# Side-chain changes in an antibody Fv designed against a bacterial nucleotidyltransferase

The site on this bacterial nucleotidyltransferase poses a problem of mixed chemistry. Its helices and loops expose leucine, methionine and phenylalanine among glutamines and charged residues of both signs. A binder has to cover the nonpolar side chains while finding partners for the polar groups that it shields from water.

Target sequence: MERLKQRLEMAKKALATLQELGTESDSKVHRDATIQRFEYSFEAIWKAAKQYLNDIEGLDMGSPKAVIRACFQVGVLNQAQTQLALSMTDDRNLTTHIYNEPLAEAIYAKIKDYQTLLSDWLNVLETNTLNLLDDNN

Starting antibody Fv: VH: QVQLVQSGAEVKKPGSSVKVSCKASGYAYRRRNIEWVRQAPGQGLEWMGIINFKRNPEDYNQRFKGRVTITADESTSTAYMELSSLRSEDTAVYYCARHIEGDFLPLALWGQGTLVTVSS VL: DIVMTQTPLSLSVTPGQPASISCRSSQSLDEPDSDLQIHWYLQKPGQSPQLLIYEVSNRHSGVPDRFSGSGSGTDFTLKISRVEAEDVGVYYCMQGDLVPPTFGQGTKLEIK

Predicted starting complex, target first:
């Protein structure tokens, strides 16, 4: 539970760094910074979700996609969010190839939707964690 | 052992609705979802939707959008699937199913099925 | 939605002989970071489906070792090394990698 709270705080801070960049068209520096902060935010949030599944749902998942599928099964993500999150994982795996300009542009074009998803996902994890703490008084 | 026990067979007229129940017994039911799958006579299996008792987010196969409602009552460990505006092609056996905990075994636990017959 | 296509749709097999069922997905399901969510179910006459093989190749508890699964990409296979009378029924593959999960149309296995 203490580790879950730490993970949630780390994820909140990581997501804030992505949200701070805002939108800016056609700058390679802005695009590459945005992709890097997306990658860091994704890592922080899926690891927070992994910890949530372990501590709250009793599930031990070993990969981002396993975590995402389990979040669907326990009601943290709906069908549309799950499909987008799985696609987001594919794009995160491709960020190691950011030197490919068409790939970088394709990933960048989706980051606004991924940012919204990451925010909604984190919010559900936080809300569910706080509600369970209140219920277990 | 966890078991899923469904309500009995029903005969319905076109245009009406049916509500099938799925009661779980056993210790771990409350923390997991219930999924619904149907099987028309002589045909394959079709996923209909899912509900989680604690989070109460339900999600449906788009094929049934607007006609299916899945609900749950945590106090009775019972999930419900309601299908409205019934047609003859909705004649099928309706199953509830779930994953088994531990190894997260996919749809390893199934109810006995509920035959719904839609005829004039 | 991912379409899962099974072949053949029907099999007649002499007891003791092998059987093989193919399942093809409408798009590649291989992923670097996860186990593939390809599962096989048997529905015996008059019964609910039962899990046989999960995550391509893992036998569910109590499933005889004559059943095996394999595959990758778009092509997956269930094999029965030696068919027995209790193996009759309809076999379904299923993908759980993308939502909604989808099933193959089924393969009916009969004894000659």
């Amino acid at each position: 539970m203490e580790r879950l709270k730490q993970r949630l705080e780390m994820a909140k801070k990581a997501l804030a760094t992505l949200q701070e960049l805002g939108t800016e068209s056609d700058s390679k520096v802005h695009r590459d910074a945005t992709i890097q902060r997306f990658e860091y935010s994704f890592e922080a949030i899926w690891k927070a979700a992994k910890q949530y599944l372990n501590d709250i749902e009793g599930l031990d998942m070993g990969s981002p996609k396993a975590v995402i599928r389990a979040c669907f099964q326990v009601g943290v993500l709906n069908q549309a969010q799950t499909q987008l999150a799985l696609s987001m994982t594919d794009d995160r795996n491709l960020t190691t190839h950011i030197y490919n300009e068409p790939l970088a542009e394709a990933i960048y074009a989706k980051i606004k939707d991924y940012q919204t998803l990451l925010s909604d996902w984190l919010n559900v994890l936080e809300t569910n964690t706080l509600n369970l703490l209140d219920d277990n008084n | 052992q966890v078991q899923l026990v469904q309500s009995g067979a029903e005969v319905k007229k076109p245009g009406s609705s049916v509500k099938v129940s799925c009661k779980a017994s056993g210790y771990a039911y409350r923390r997991r979802n219930i999924e619904w799958v149907r099987q028309a006579p002589g045909q394959g299996l079709e996923w209909m939707g899912i509900i989680n008792f604690k989070r109460n987010p339900e999600d449906y196969n788009q094929r049934f959008k607007g006609r299916v409602t899945i609900t749950a009552d945590e106090s009775t460990s019972t999930a419900y699937m309601e299908l409205s505006s019934l047609r003859s092609e909705d004649t099928a056996v309706y199953y509830c199913a779930r994953h088994i905990e531990g190894d997260f075994l996919p749809l390893a636990l199934w109810g006995q099925g509920t035959l719904v017959t839609v005829s004039s | 939605d991912i379409v899962m296509t099974q072949t053949p749709l029907s099999l007649s097999v002499t007891p003791g002989q092998p059987a093989s069922i193919s399942c093809r997905s409408s798009q590649s399901l291989d992923e670097p970071d996860s186990d593939l969510q390809i599962h096989w179910y048997l529905q015996k006459p008059g019964q609910s489906p039962q899990l046989l093989i999960y995550e391509v190749s893992n036998r569910h508890s109590g499933v005889p070792d004559r059943f095996s699964g394999s595959g990758s990409g778009t092509d997956f296979t269930l094999k029965i090394s030696r068919v027995e009378a209790e193996d009759v029924g309809v076999y379904y593959c299923m993908q759980g990698d993308l939502v909604p999960p989808t099933f193959g149309q089924g393969t009916k296995l009969e004894i000659k």

All structures, and the direction of every shift in binding, come from computation and have not been checked by measurement. Numbering is sequential along each chain and follows no antibody scheme. Binder residues are marked heavy-chain or light-chain. Each round alters the template, meaning the best design so far.

Round 1. The changes are R to H at heavy-chain position 31, N to H at heavy-chain position 33 and V to F at light-chain position 99. The arginine only grazes target I56 and E57, while the asparagine hydrogen-bonds to the side chain and backbone of target Q73. The valine lies against target F72, Q79 and T82, with its backbone bonded to Q83. The combination is predicted to be very harmful, and the starting design remains the template. The variant cannot be placed reliably on the target. Larger rings may crowd two snug sites, but no single change can be blamed.

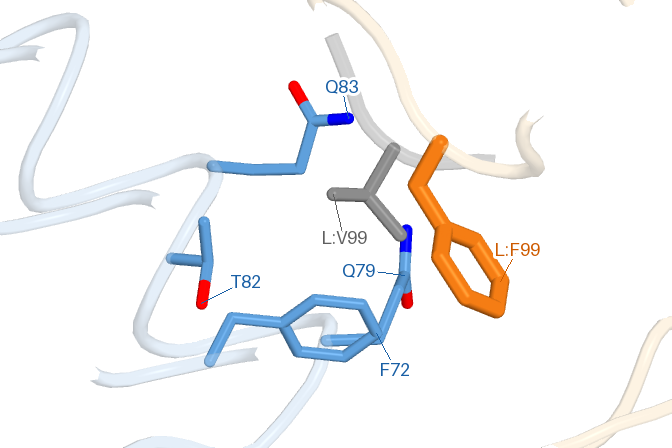
V to F at light-chain position 99, with the old side chain in gray, the new one in orange and target F72, Q79, T82 and Q83 in blue. In every panel, a dashed line is a polar contact in that particular model; the text follows the consensus of the predictions, so the two can differ.

Round 2. The change is D to H at light-chain position 97, in CDR-L3, where the aspartate makes a salt bridge and a backbone hydrogen bond to target R69. This is predicted to be helpful, and the variant becomes the template. Histidine keeps the backbone bond and replaces the salt bridge with a hydrogen bond to the same arginine. One possible reason for the gain is that a neutral ring costs less to remove from water than a carboxylate.

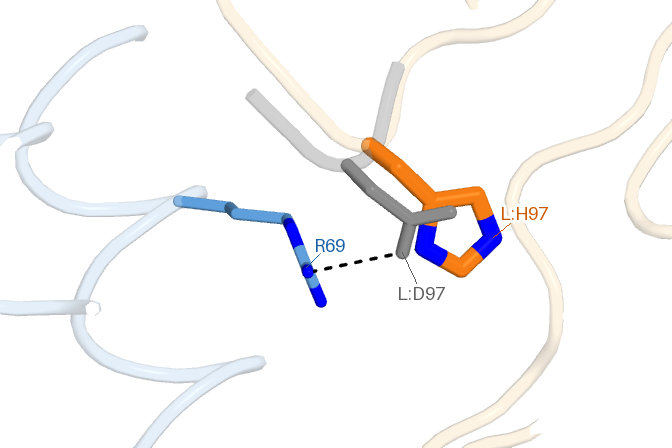
D to H at light-chain position 97, with target R69.

Round 3. The change is D to P at light-chain position 35, a CDR-L1 residue with no persistent target contact. The prediction is that it is helpful, so it is carried forward. Proline makes no lasting contact either, leaving the gain without a direct explanation. It may stiffen the loop, or the benefit may come from removing one of several closely spaced negative charges.

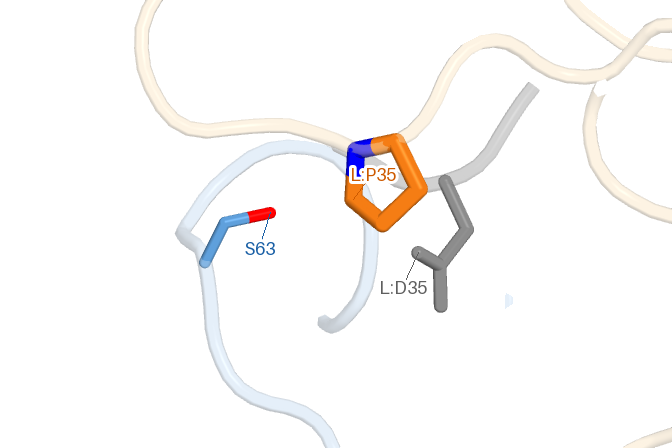
D to P at light-chain position 35, with target S63.

Round 4. The change is N to T at heavy-chain position 33, in CDR-H1, where the asparagine hydrogen-bonds to target Q73. It is predicted to be harmful, and the template stands. Threonine only brushes target Q73 and V74. In this setting its shorter side chain probably fails to reach the partner that the amide finds.

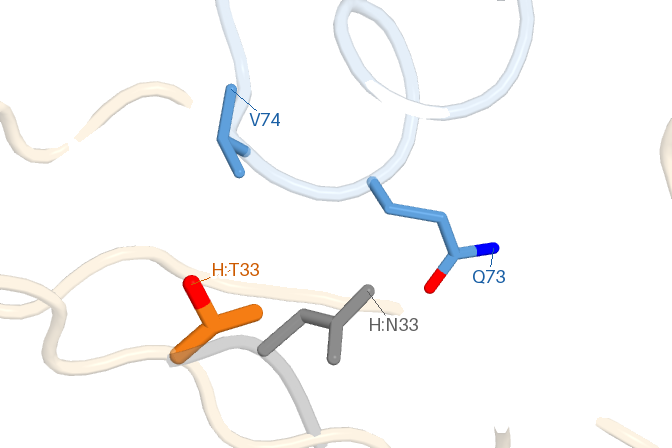
N to T at heavy-chain position 33, with target Q73 and V74.

Round 5. The change is E to D at light-chain position 31, in CDR-L1. The glutamate rests against target K65 and forms salt bridges with both K65 and R69. Shortening it is predicted to be very harmful, and the template keeps glutamate. Aspartate retains only the bridge to target R69. CDR-H3 also shifts: heavy-chain F104 loses target M61, A70 and Q73, while heavy-chain L105 settles on target L59, M61 and A70. In this template, the extra methylene seems necessary to reach both basic residues.

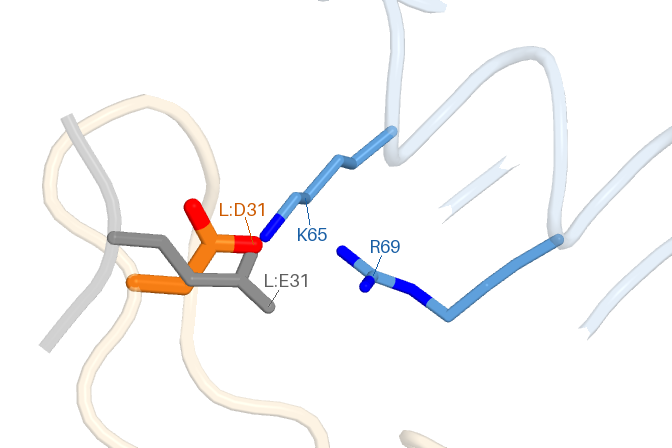
E to D at light-chain position 31, with target K65 and R69.

Round 6. The change is H to D at light-chain position 97, restoring the starting residue. The histidine lies against target R69 and hydrogen-bonds to it through side chain and backbone. The reversal is predicted to be very harmful and is discarded. No dependable model of the complex emerges, but the result agrees with round 2: an opposite charge is not automatically the best partner for an arginine.

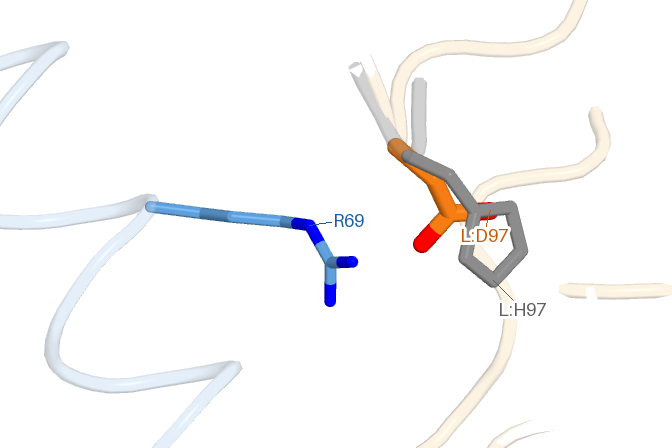
H to D at light-chain position 97, with the variant laid onto the earlier design's pose beside target R69.

Round 7. The change is E to Q at light-chain position 31, whose glutamate pairs with target K65 and R69. A strongly harmful effect is predicted, and the template is unchanged. The binding orientation becomes uncertain, so new contacts cannot be assigned. Glutamine has nearly the shape of glutamate but is neutral, which suggests that the negative charge matters here.

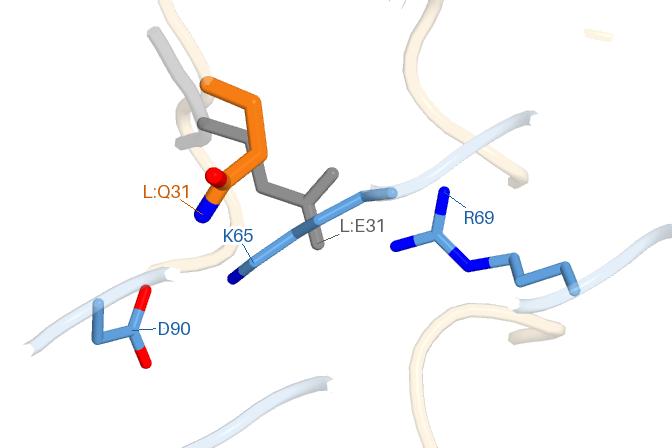
E to Q at light-chain position 31, with target K65, R69 and D90.

Round 8. The changes are R to K at heavy-chain position 30, E to S at heavy-chain position 35 and E to D at light-chain position 31. Heavy-chain R30 has no stable target contact, heavy-chain E35 skims target Q73, and light-chain E31 bridges target K65 and R69. Together the changes are predicted to be very harmful, and none is kept. The variant has no well-defined placement. The aspartate could account for the loss, given round 5, but the heavy-chain changes are not tested separately.

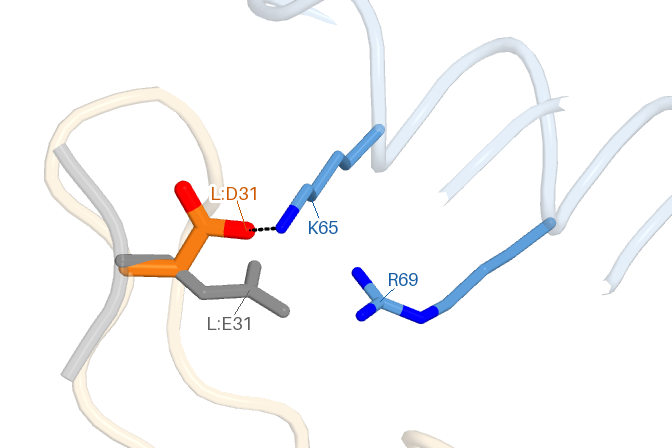
E to D at light-chain position 31, shown beside target K65 and R69.

Round 9. The change is I to L at heavy-chain position 50, in CDR-H2, where the isoleucine sits against target F72 and Q73. Leucine is predicted to be harmful, so isoleucine stays. The new side chain touches target F72 but not Q73. Heavy-chain D59 also loses target F72, although heavy-chain R32 and N33 gain contacts nearby. As the two side chains are isomers, the position of the branch probably decides the fit.

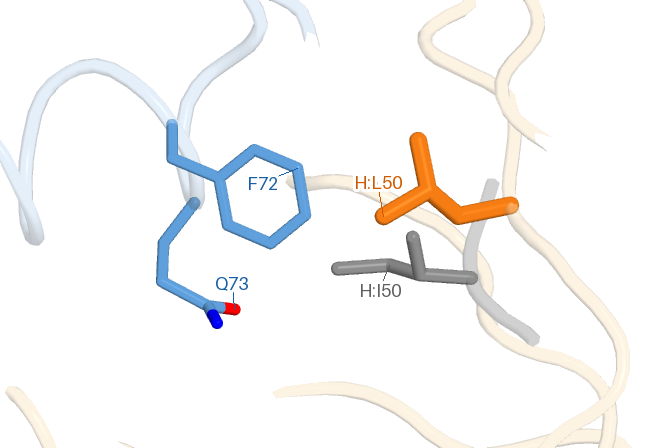
I to L at heavy-chain position 50, with target F72 and Q73.

Round 10. The changes are R to P at heavy-chain position 55, H to F at heavy-chain position 99 and E to D at light-chain position 31. The arginine forms a salt bridge with target E57, the CDR-H3 histidine touches and hydrogen-bonds to target Q73, and the glutamate pairs with target K65 and R69. This set is predicted to be helpful, and all three enter the template. Proline lightly touches target V74, G75, V124 and N128, and phenylalanine covers target L59, Q73 and V74. Aspartate holds target K65, while light-chain S34 gains a hydrogen bond to target R69. Broader nonpolar contact and this extra partner for the arginine may offset the shorter acid, which fares badly alone in round 5, but the contributions cannot be separated.

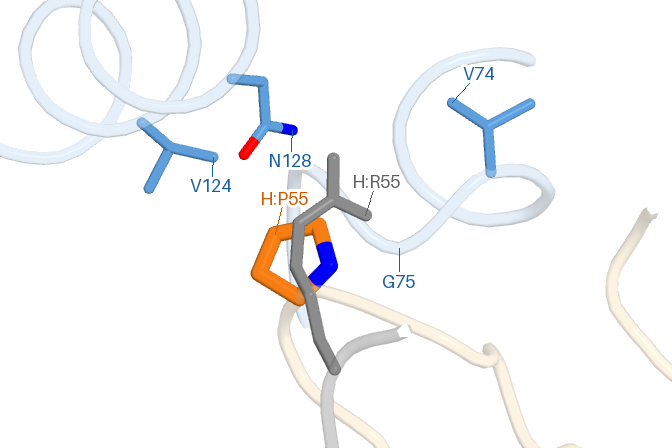
R to P at heavy-chain position 55, with the old binder laid onto the new pose beside target V74, G75, V124 and N128.

Round 11. The heavy-chain changes are Y to L at position 29, N to T at position 33 and P to R at position 57, joined by V to I at light-chain position 99. The tyrosine and proline have no regular target contact, and the asparagine now only grazes target Q73. The valine rests on target F72 and Q79, with a backbone hydrogen bond to the latter. Predicted to be helpful, the four changes are carried forward together. Leucine makes no lasting contact, threonine bonds to the backbone of target Q73, and arginine lies against target F72 and bonds to its backbone. Isoleucine spans target F72, Q79 and T82. Fuller enclosure of target F72 is a plausible reason, though no change is isolated. Threonine finds a bond here that it lacks in round 4, so its role appears to depend on its neighbors.

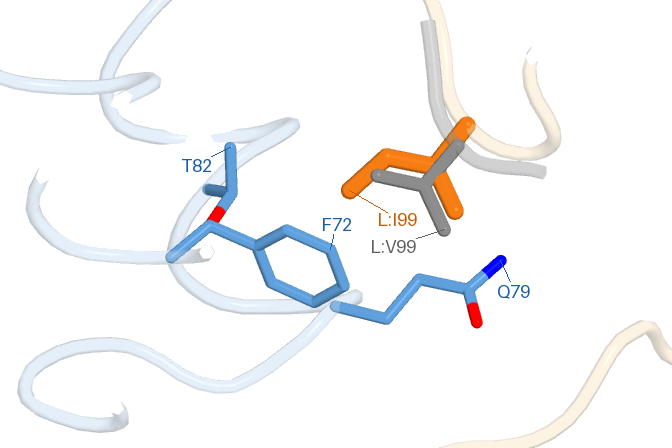
V to I at light-chain position 99, with target F72, Q79 and T82.

Round 12. The change is N to E at heavy-chain position 52, in CDR-H2. The asparagine hydrogen-bonds to the backbone of target Q73 and touches V74. The predicted effect is very harmful, and the change is dropped. Glutamate lies against target G75 instead, and despite some new contacts elsewhere, heavy-chain G102 loses its backbone bonds to target G58 and D60. An amide can donate a hydrogen bond to a backbone carbonyl and a carboxylate cannot, which probably explains the disruption.

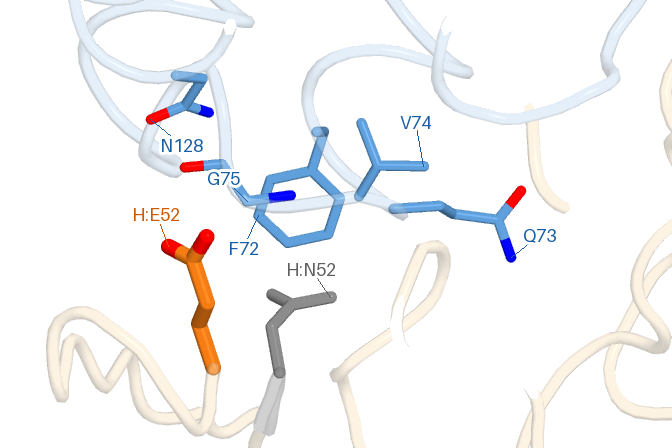
N to E at heavy-chain position 52, with target F72, Q73, V74, G75 and N128.

Round 13. Three light-chain changes fall in CDR-L3: G to L at position 96, L to N at position 98 and I to V at position 99. The glycine has marginal contact with target R69, as does the leucine with target Q83 and L86, while the isoleucine covers target F72, Q79 and T82. The set is predicted to be harmless but brings no clear gain, so the template is retained. The new leucine bonds through its backbone to target R69, and asparagine rests on target L86. Valine keeps the isoleucine's partners and adds target Q83. Losses elsewhere, including the backbone bond between light-chain D33 and target K65, may cancel these gains.

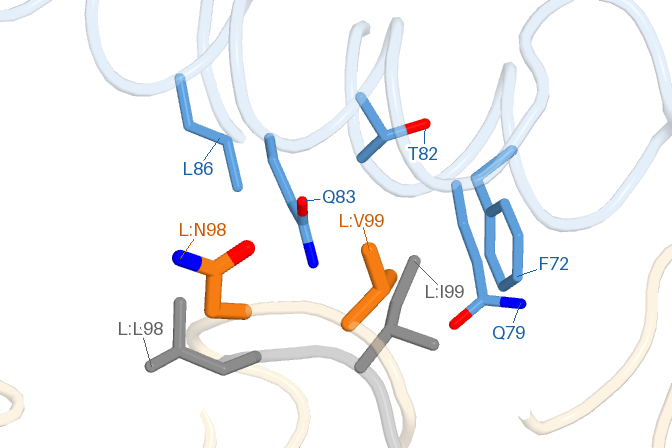
I to V at light-chain position 99 and L to N at light-chain position 98, with target F72, Q79, T82, Q83 and L86.

Round 14. The changes are P to F at heavy-chain position 55, E to S at heavy-chain position 101 and G to L at light-chain position 96. All three old residues make only glancing contact: proline with target V74, G75 and N128, glutamate with target E57, G58 and L59, and glycine with target R69. The combination is predicted to be harmful and is set aside. Phenylalanine meets target N128, serine stays peripheral, and leucine again makes a backbone bond to target R69. Heavy-chain N52 moves its hydrogen bond from the backbone of target Q73 to that of V74 and no longer nestles against V74. The bulky ring may displace CDR-H2, although the other changes could contribute.

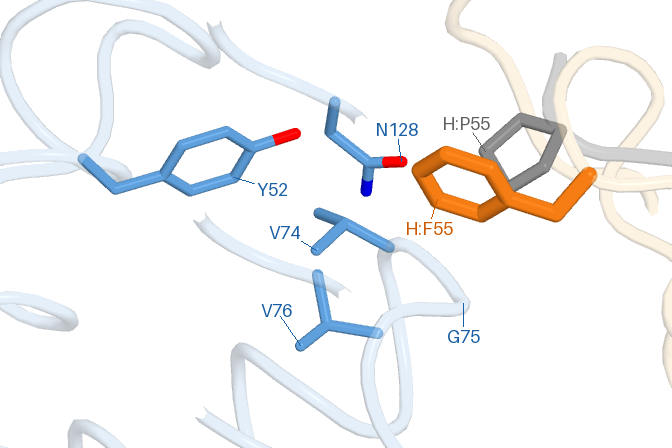
P to F at heavy-chain position 55, with target Y52, V74, G75, V76 and N128.

Round 15. The change is H to Q at light-chain position 97, where the histidine bonds to target R69 through both side chain and backbone. Glutamine is predicted to be harmful, and histidine remains. The new residue touches the arginine and keeps the backbone bond, but the side-chain bond is lost. The rigid imidazole may present an acceptor more precisely than a flexible amide, while avoiding the charge of aspartate.

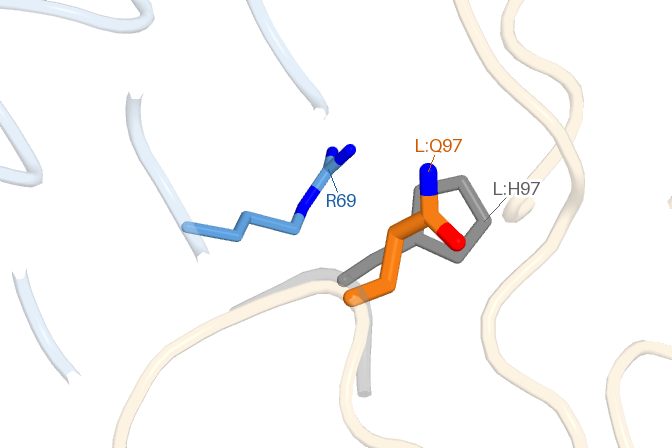
H to Q at light-chain position 97, with target R69.

The best design is the template from round 11, which has a confidently modelled interface and is predicted to bind far better than the start. It carries heavy-chain L29, T33, P55, R57 and F99, and light-chain D31, P35, H97 and I99.

Final sequence: VH: QVQLVQSGAEVKKPGSSVKVSCKASGYALRRRTIEWVRQAPGQGLEWMGIINFKPNREDYNQRFKGRVTITADESTSTAYMELSSLRSEDTAVYYCARFIEGDFLPLALWGQGTLVTVSS VL: DIVMTQTPLSLSVTPGQPASISCRSSQSLDDPDSPLQIHWYLQKPGQSPQLLIYEVSNRHSGVPDRFSGSGSGTDFTLKISRVEAEDVGVYYCMQGHLIPPTFGQGTKLEIK

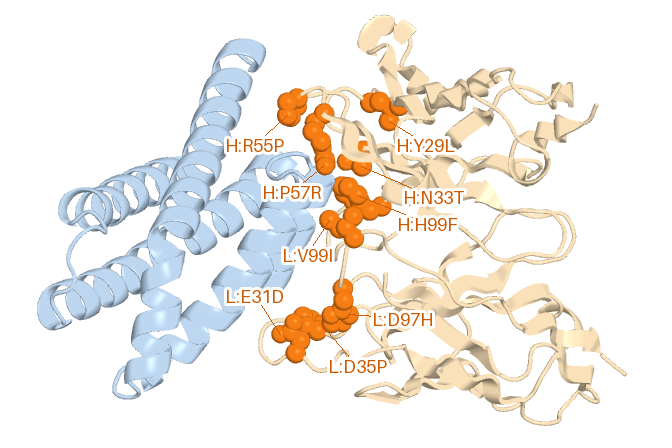
The whole final complex, with the target in pale blue, the binder in pale orange and side chains that differ from the start as orange spheres.

The predictions favor a binder that covers two nonpolar patches. Target F72 is met by the beta-branched heavy-chain I50 and light-chain I99, flanked by heavy-chain R57 and D59. The patch at target L59 and M61 takes the aromatic heavy-chain F99 and F104. Alongside these, the favored design bonds to exposed target backbone, using small donors at heavy-chain positions 33 and 52 for target Q73, and the main chain of heavy-chain G102 for target G58 and D60. At target K65 and R69, the predictions favor an acid at light-chain position 31 and histidine at light-chain position 97, with proline at light-chain position 35 making no steady contact.

They disfavor glutamine at light-chain position 31, aspartate or glutamine at light-chain position 97, leucine at heavy-chain position 50 and glutamate at heavy-chain position 52. Light-chain D31 and heavy-chain T33 are each predicted to be harmful alone, and are favored only as parts of the combinations that bring them into the template.